# Side-chain replacements in a minibinder against a 2'-5' RNA ligase family protein

Target, a 2'-5' RNA ligase family protein from a Candidatus Competibacteraceae bacterium: MITDSGEHSLWLLPSRPDEKRLQELIQELSAEFGTPCFQPHLTLLGDVTLGRAKIKQGARQALTNTAPINAQVLEIGYLDEYFRSFFLRMNHQPALLALYERSCQQLGVAPDSGFMPHISLLYGPLQLAAKKALQMRLMPALVRETICFDRVAVVRSAKSVPIHDWTVLDILALQ

Starting binder, 78 residues: MRLKVTRSEYRFLKYAFEEYGGDFMINGKERRLSEEQARRIVSELEDYFDANPSASDAVIELDELELEVLKYMLAGDP

Predicted starting complex, target first:
Amino acid sequence: MITDSGEHSLWLLPSRPDEKRLQELIQELSAEFGTPCFQPHLTLLGDVTLGRAKIKQGARQALTNTAPINAQVLEIGYLDEYFRSFFLRMNHQPALLALYERSCQQLGVAPDSGFMPHISLLYGPLQLAAKKALQMRLMPALVRETICFDRVAVVRSAKSVPIHDWTVLDILALQ
Amino acid sequence: MRLKVTRSEYRFLKYAFEEYGGDFMINGKERRLSEEQARRIVSELEDYFDANPSASDAVIELDELELEVLKYMLAGDP
Repeated sequence: MITDSGEHSLWLLPSRPDEKRLQELIQELSAEFGTPCFQPHLTLLGDVTLGRAKIKQGARQALTNTAPINAQVLEIGYLDEYFRSFFLRMNHQPALLALYERSCQQLGVAPDSGFMPHISLLYGPLQLAAKKALQMRLMPALVRETICFDRVAVVRSAKSVPIHDWTVLDILALQ
Repeated sequence: MRLKVTRSEYRFLKYAFEEYGGDFMINGKERRLSEEQARRIVSELEDYFDANPSASDAVIELDELELEVLKYMLAGDP
């Protein structure tokens, strides 16, 4: 039995200019390293077990009166983790953190004190030397840049959903 | 060593071992499960969840390498 209730995420999306630049970069890296290609996003909540309608309603409540959020890229980071393999680490922008906390509240999820806002550029394995070289290559163009986030998306996306099947279901604009 | 694996995590492992393999990098050293190890892990989880349709998680016995790889694969959110 396939249930819809365990396969959703809530994403914060970069504005169109930032999305275009980041999408092109993710596509280039995917071609270079054979890694998955995916839409650029900052995950507010992943692997949400609620159905689409409940998540959308909670997201609508969480983003009430929230203007677009400008956050700065603090560094390019990498970890030995499949879903945090190579990423832009964003600053702890107060409006972003507040949106995260309200999203947790509205969806009944306990906030993670270790929440690290980031935009992934690669998933999966990559040699450490390659990560270091790529970090040095990309740093001048990306570190200290501001990313504007202007939409929240309800997405069919979870660990259990193949990356090529991830699908944006609903988009809610920040006002 | 024992690891609790949710149903969602099991589905990811099944998909990922088929599409991306069970490899990881720690400080520049590649690690990978054998095909036999990956099949065993997926099969044991599958058998458990098929037999227990209401269960939200399963516990599986892993050696040290298997635990390292699974922790690598399951950490974080997509």

The site consisted mostly of target loops. The binder's first helix lay against target Tyr82, Phe83 and Lys159 to Pro162, its third helix met target Asp80 to Tyr82, and its C-terminal tail reached target Asp47 and Trp166. All structures and binding effects described here were computed, and none was measured. Each mutant was built from, and compared with, the best binder so far, called the working design.

## 1. Positions 25 and 72

When aspartate in place of Met25 and phenylalanine in place of Tyr72 were introduced into the starting binder, predicted binding improved. Asp25 gave up methionine's contact with target Leu126, stayed against Gln127 and hydrogen-bonded to the Leu128 backbone. Phe72 retained tyrosine's packing against target Asp80, Glu81 and Tyr82 and its backbone hydrogen bond with Tyr82, while also reaching Gly124 and Pro125. This mutant could not separate the two effects, and both replacements were carried forward.

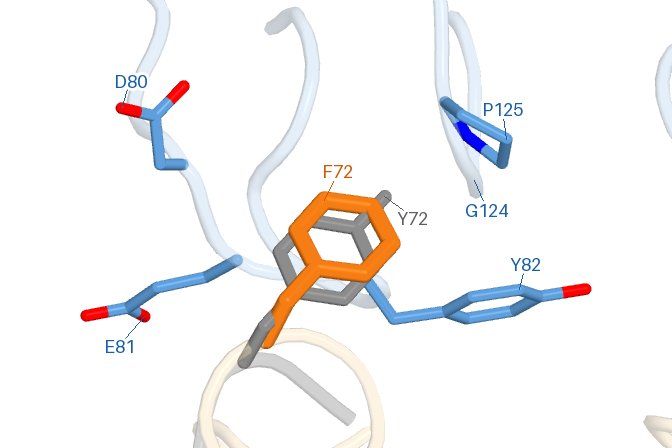
Phenylalanine in place of Tyr72 near target Asp80 to Tyr82, Gly124 and Pro125, with the old side chain gray, the new one orange and target residues blue. Only one of the repeated predictions is pictured each time, with dashes for its possible hydrogen bonds; the text goes by what most predictions agree on, which may be fewer bonds.

## 2. Position 77

By the model's reckoning, the mutant with serine in place of Asp77 was a stronger binder than the working design. In the tail, aspartate had formed a salt bridge with target Lys159 but sat close to the like-charged Asp47. Serine hydrogen-bonded to Asp47 instead, and the backbone of binder Leu74 gained a hydrogen bond to target Lys159. Relief of repulsion probably outweighed the lost salt bridge. Ser77 was kept.

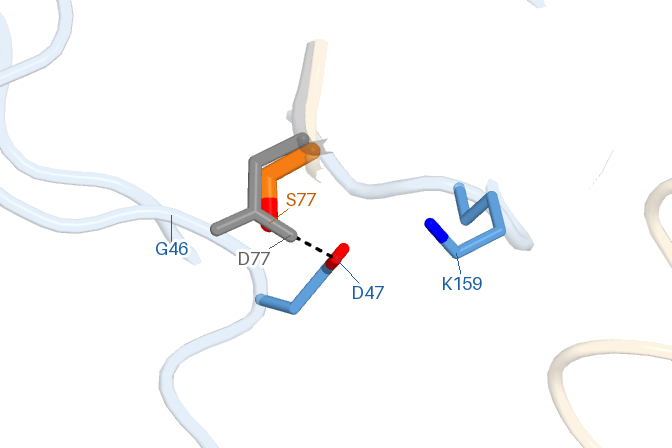
Serine in place of Asp77, with target Gly46, Asp47 and Lys159.

## 3. Position 76

Putting serine in place of Gly76 was expected to make binding tighter. Glycine had offered only a backbone hydrogen bond to target Lys159. Serine preserved it, packed against target Glu81 and Phe83, and hydrogen-bonded to the Phe83 backbone. A small hydroxyl side chain apparently filled unused space while satisfying a main-chain polar group. Ser76 joined the working design.

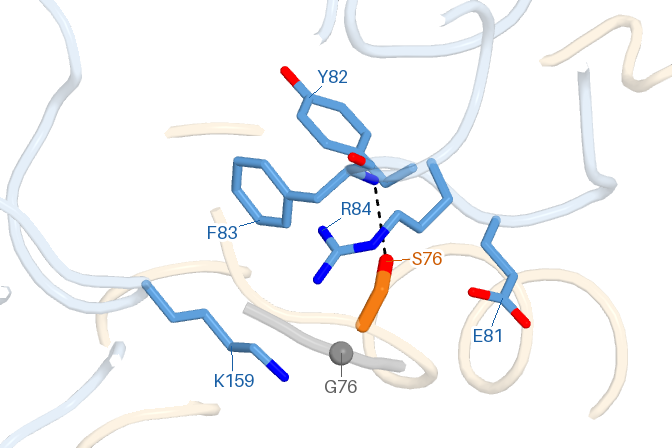
Serine in place of Gly76, with target Glu81 to Arg84 and Lys159.

## 4. Position 25

Against the working design, methionine in place of Asp25 likely lost on binding. This reversion restored packing against target Leu126 but removed the hydrogen bond that aspartate was by then making to Gln127. Binder Asn27 also lost its bond to target Lys131. A polar contact seemed more useful to this loop than extra hydrophobic surface, and Asp25 stayed.

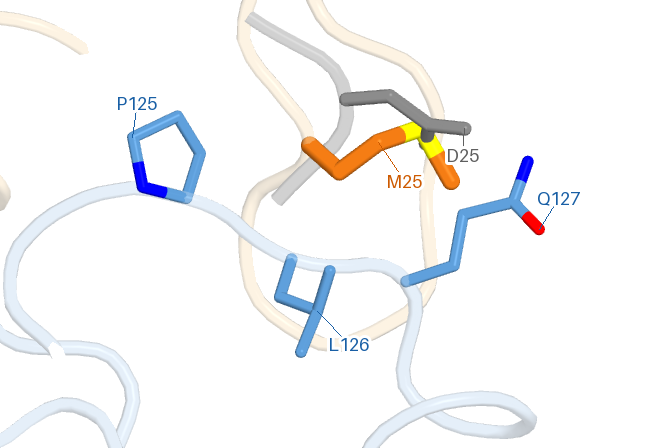
Methionine in place of Asp25, with target Pro125, Leu126 and Gln127.

## 5. Position 15

With glycine in place of Tyr15, computed binding declined. From the first helix, tyrosine had covered target Val161 and Pro162 and hydrogen-bonded to the Val161 backbone, whereas glycine made no lasting contact. The loss of the ring and its hydroxyl plausibly explained the result, although glycine can also destabilize a helix. Tyr15 was retained.

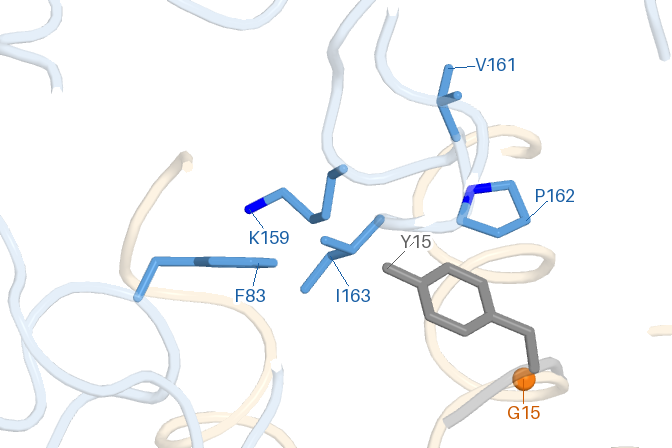
Glycine in place of Tyr15, with target Lys159, Val161 and Pro162.

## 6. Positions 20 and 72

The model rated the mutant with phenylalanine in place of Tyr20 and leucine in place of Phe72 a weaker binder. Phe20 packed against more of the target, adding Pro36 and Gly124, but could not hydrogen-bond to Tyr82 as tyrosine had. Leu72 held only target Asp80, losing the ring's other packing and the backbone bond with Tyr82. Either change could have been responsible, and neither was kept.

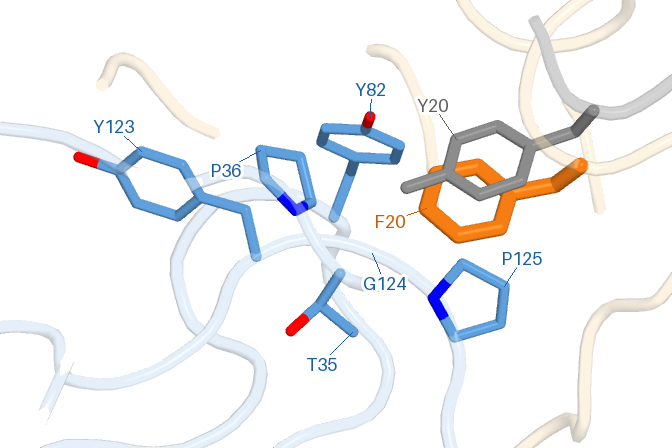
Phenylalanine in place of Tyr20, with target Pro36, Tyr82, Gly124 and Pro125.

## 7. Positions 15 and 26

Adding methionine in place of Tyr15 and arginine in place of Ile26 was predicted to weaken binding. Met15 still touched target Pro162 but lost both the packing and the hydrogen bond at Val161. Arg26 formed a salt bridge with target Asp80, which isoleucine had only grazed, while binder Asn27 lost contacts with target Asp80 and Lys131. The result was consistent with a preference for tyrosine at position 15, without isolating it. Both replacements were dropped.

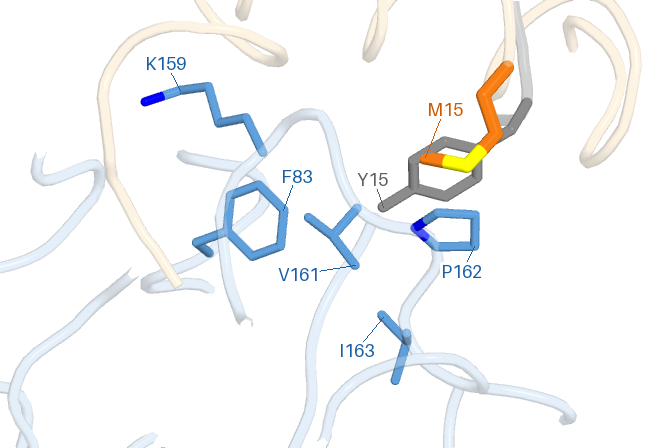
Methionine in place of Tyr15, with target Lys159, Val161 and Pro162.

## 8. Position 27

Lysine in place of Asn27 likely tied with the working design on binding. Asparagine had hydrogen-bonded to target Asp80 and Lys131 and, through its backbone, to Leu126. Lysine made only a backbone bond to Asp80. The contacts did not explain the tie, which suggested that this loop network was dispensable. Asn27 remained.

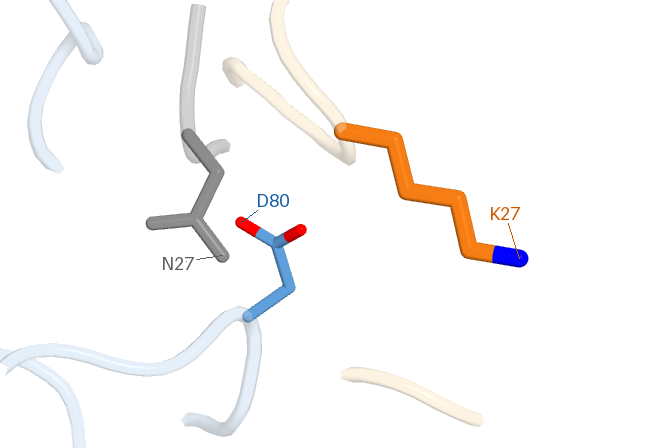
Lysine in place of Asn27 near target Asp80, with the old binder laid onto the new pose.

## 9. Positions 20 and 72

When isoleucine in place of Tyr20 and leucine in place of Phe72 were introduced, modelled binding fell. Ile20 packed against target Pro36, Tyr82 and Pro125 but lacked tyrosine's hydrogen bond. Leu72 kept its backbone bond with target Tyr82 this time, yet again packed only against Asp80. Reduced coverage at position 72 was therefore a plausible shared cause in both leucine mutants, though position 20 had changed in each. The pair was discarded.

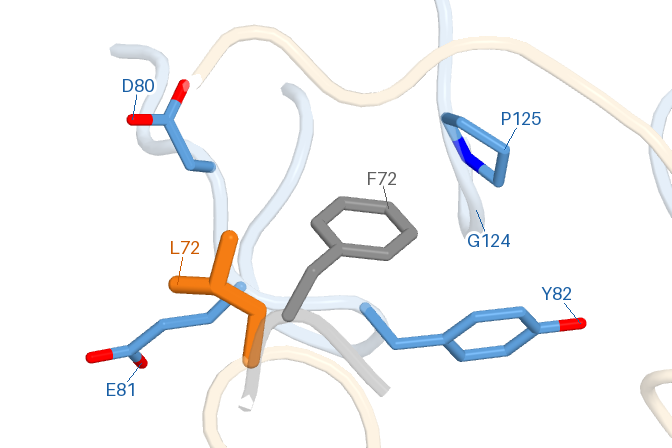
Leucine in place of Phe72, with target Asp80 to Tyr82, Gly124 and Pro125.

## 10. Positions 9 and 72

By the model's estimate, the mutant with methionine in place of Glu9 and valine in place of Phe72 was a weaker binder. Like glutamate, Met9 scarcely reached target Lys159. Val72 retained the backbone bond and packing against target Asp80 and Glu81, but no longer packed against Tyr82, Gly124 or Pro125. Although not tested alone, an aliphatic side chain again appeared too small to span both target loops. Neither replacement was adopted.

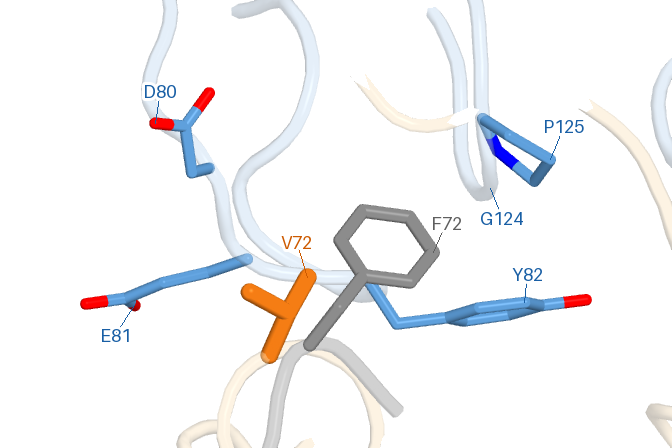
Valine in place of Phe72, with target Asp80 to Tyr82, Gly124 and Pro125.

## 11. Position 73

Placing valine in place of Met73 was expected to make binding much weaker. Methionine had rested against target Tyr82, which the shorter valine only brushed, and binder Tyr15 lost its packing against target Pro162. The penalty was large for such modest contact changes. Valine, being β-branched and less favorable in helices, may also have disturbed the third helix. Met73 was retained.

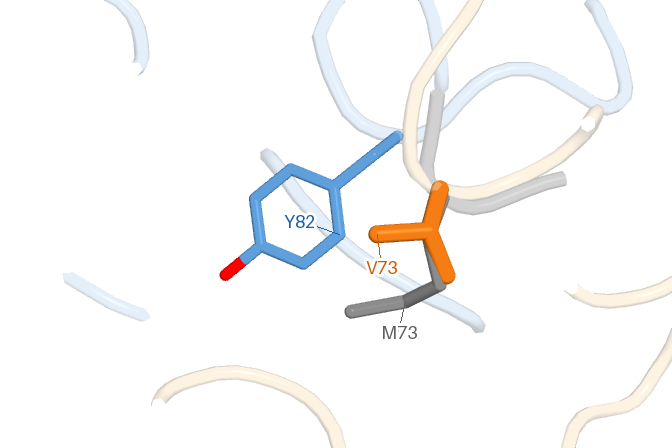
Valine in place of Met73, with target Tyr82.

## 12. Position 25

Compared with the working design, glutamate in place of Asp25 likely lost on binding. Glutamate preserved the charge and the packing against target Gln127, but not the hydrogen bond. Since methionine had also lost this bond, aspartate's short reach probably mattered, and charge alone seemed insufficient. Asp25 stayed.

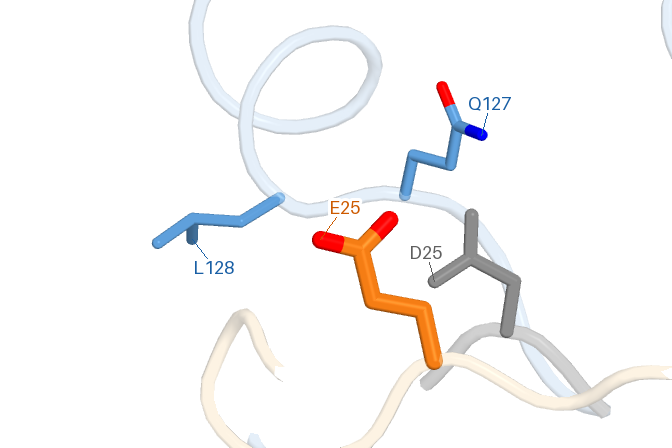
Glutamate in place of Asp25, with target Gln127 and Leu128.

## 13. Positions 9 and 74

With aspartate in place of Glu9 and threonine in place of Leu74, predicted binding improved. Asp9 formed a salt bridge with target Lys159, which glutamate had hardly touched. Thr74 made the same backbone hydrogen bond to that lysine as leucine had, and binder Tyr20 lost packing against target Tyr82 and Pro125. The salt bridge was the most visible gain, but its contribution was not isolated. Both replacements entered the working design.

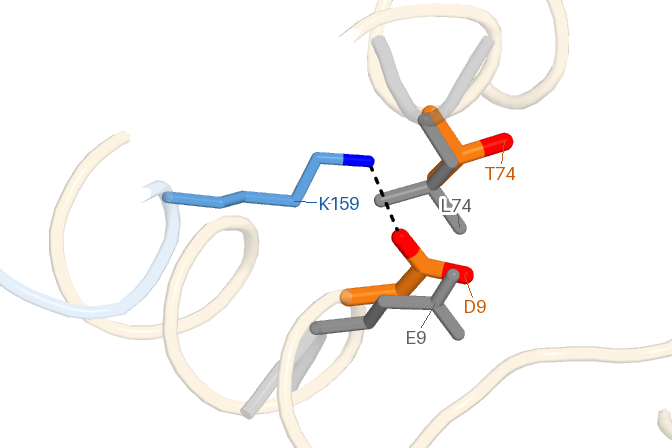
Threonine in place of Leu74 and aspartate in place of Glu9, with target Lys159.

## 14. Positions 36 and 75

The model judged the mutant with alanine in place of Glu36 and serine in place of Ala75 about as good a binder as the working design. Position 36, in the second helix, had no persistent target contact with either side chain. Ser75 lay against target Glu81 just as alanine had, so little effect was unsurprising. Neither change was carried forward.

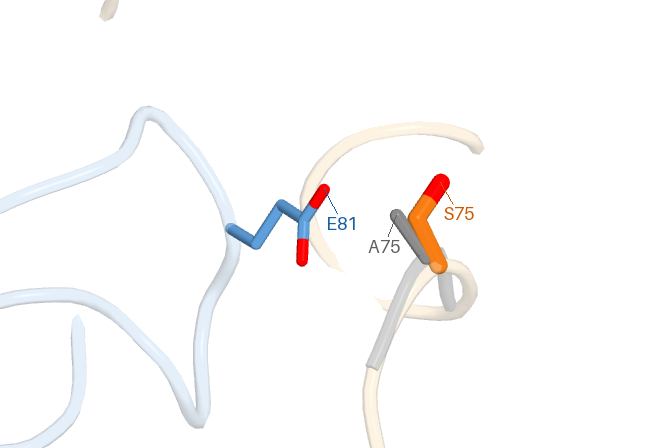
Serine in place of Ala75, with target Glu81.

## 15. Position 28

Introducing asparagine in place of Gly28 was predicted to make little difference to binding. Both residues only skimmed target Gln127. Binder Asp25 and Asn27 gained contacts with target Pro125, while binder Tyr15 lost packing against target Val161. This loop position appeared peripheral, and Gly28 remained.

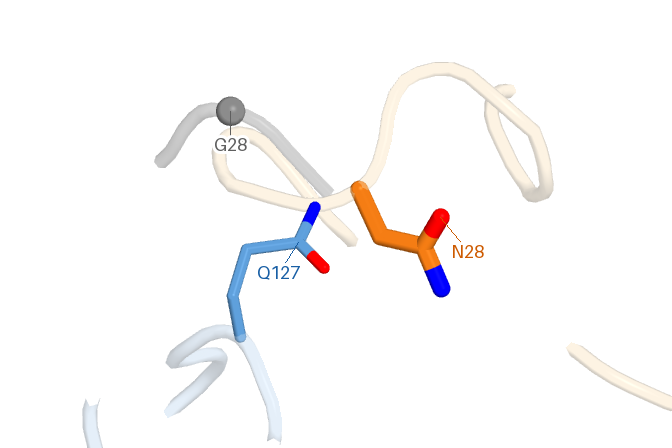
Asparagine in place of Gly28 near target Gln127, with the old binder laid onto the new pose.

## 16. Position 75

Against the working design, serine in place of Ala75 on its own likely tied on binding. Packing against target Glu81 persisted, and the hydroxyl found no hydrogen-bond partner on the target. As in mutant 14, binder Tyr20 lost its bond to target Tyr82 without evident cost, suggesting that this bond contributed little. Ala75 was retained.

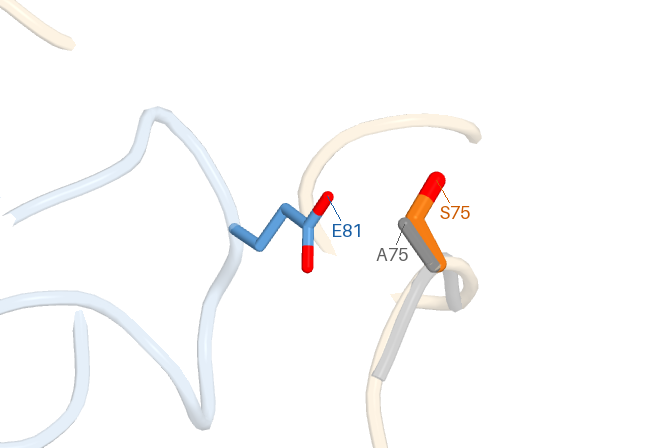
Serine in place of Ala75, with target Glu81.

## 17. Positions 31 and 78

When tryptophan in place of Arg31 and serine in place of Pro78 were introduced, computed binding declined sharply. Neither residue at position 31 engaged the target. The terminal proline had nestled against target Phe83, Ala158, Lys159 and Trp166, whereas serine made only glancing contact with Thr43 and Phe83. The binder shifted, and its Ser76 lost the hydrogen bond to the target Phe83 backbone. Loss of a hydrophobic anchor was the likelier cause, though an indirect effect of Trp31 could not be excluded. Both were dropped.

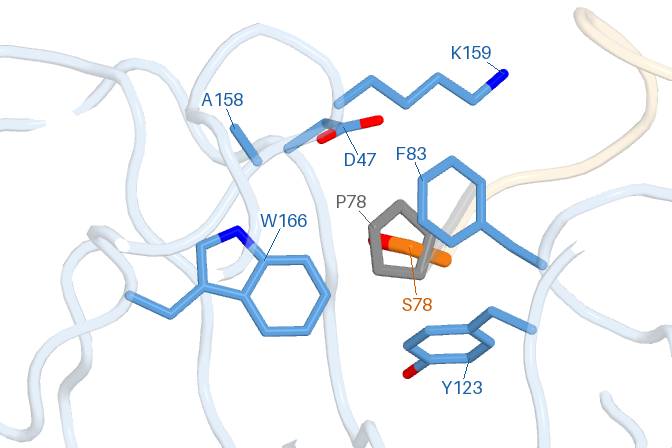
Serine in place of Pro78, with target Phe83, Ala158, Lys159 and Trp166.

## The final design and what the predictions favored

The best design was mutant 13, which carried Asp9, Asp25, Phe72, Thr74, Ser76 and Ser77. It was predicted to bind far better than the starting binder, and its interface was modelled with confidence.

Final sequence: MRLKVTRSDYRFLKYAFEEYGGDFDINGKERRLSEEQARRIVSELEDYFDANPSASDAVIELDELELEVLKFMTASSP

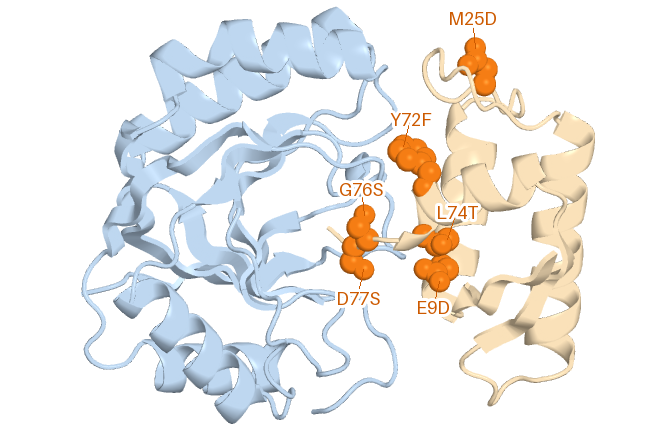
The final complex, with the target pale blue, the binder pale orange and the side chains that differ from the start as orange spheres.

The predictions favored an interface carried by the binder's third helix and tail. Phe72 spanned target Asp80 to Tyr82 and Gly124 to Pro125, the long, unbranched Met73 met target Tyr82, and Pro78 sat against target Phe83 and Trp166. Serines suited binder positions 76 and 77, hydrogen-bonding to the target Phe83 backbone and Asp47.

In the first helix, the predictions favored Tyr15 over target Val161 and Pro162, alongside the untested Phe12. Asp9, introduced together with Thr74, supplied an acidic partner for target Lys159. Aspartate was also preferred at binder position 25, although it was not among the final model's main contacts. Binder positions 27, 28, 36 and 75 tolerated the replacements tried.

The predictions argued against an acidic side chain beside target Asp47, glycine at binder position 15, longer side chains at 25 and valine at 73. On evidence from paired replacements only, they also disfavored smaller aliphatic residues at binder position 72 and the loss of the terminal proline.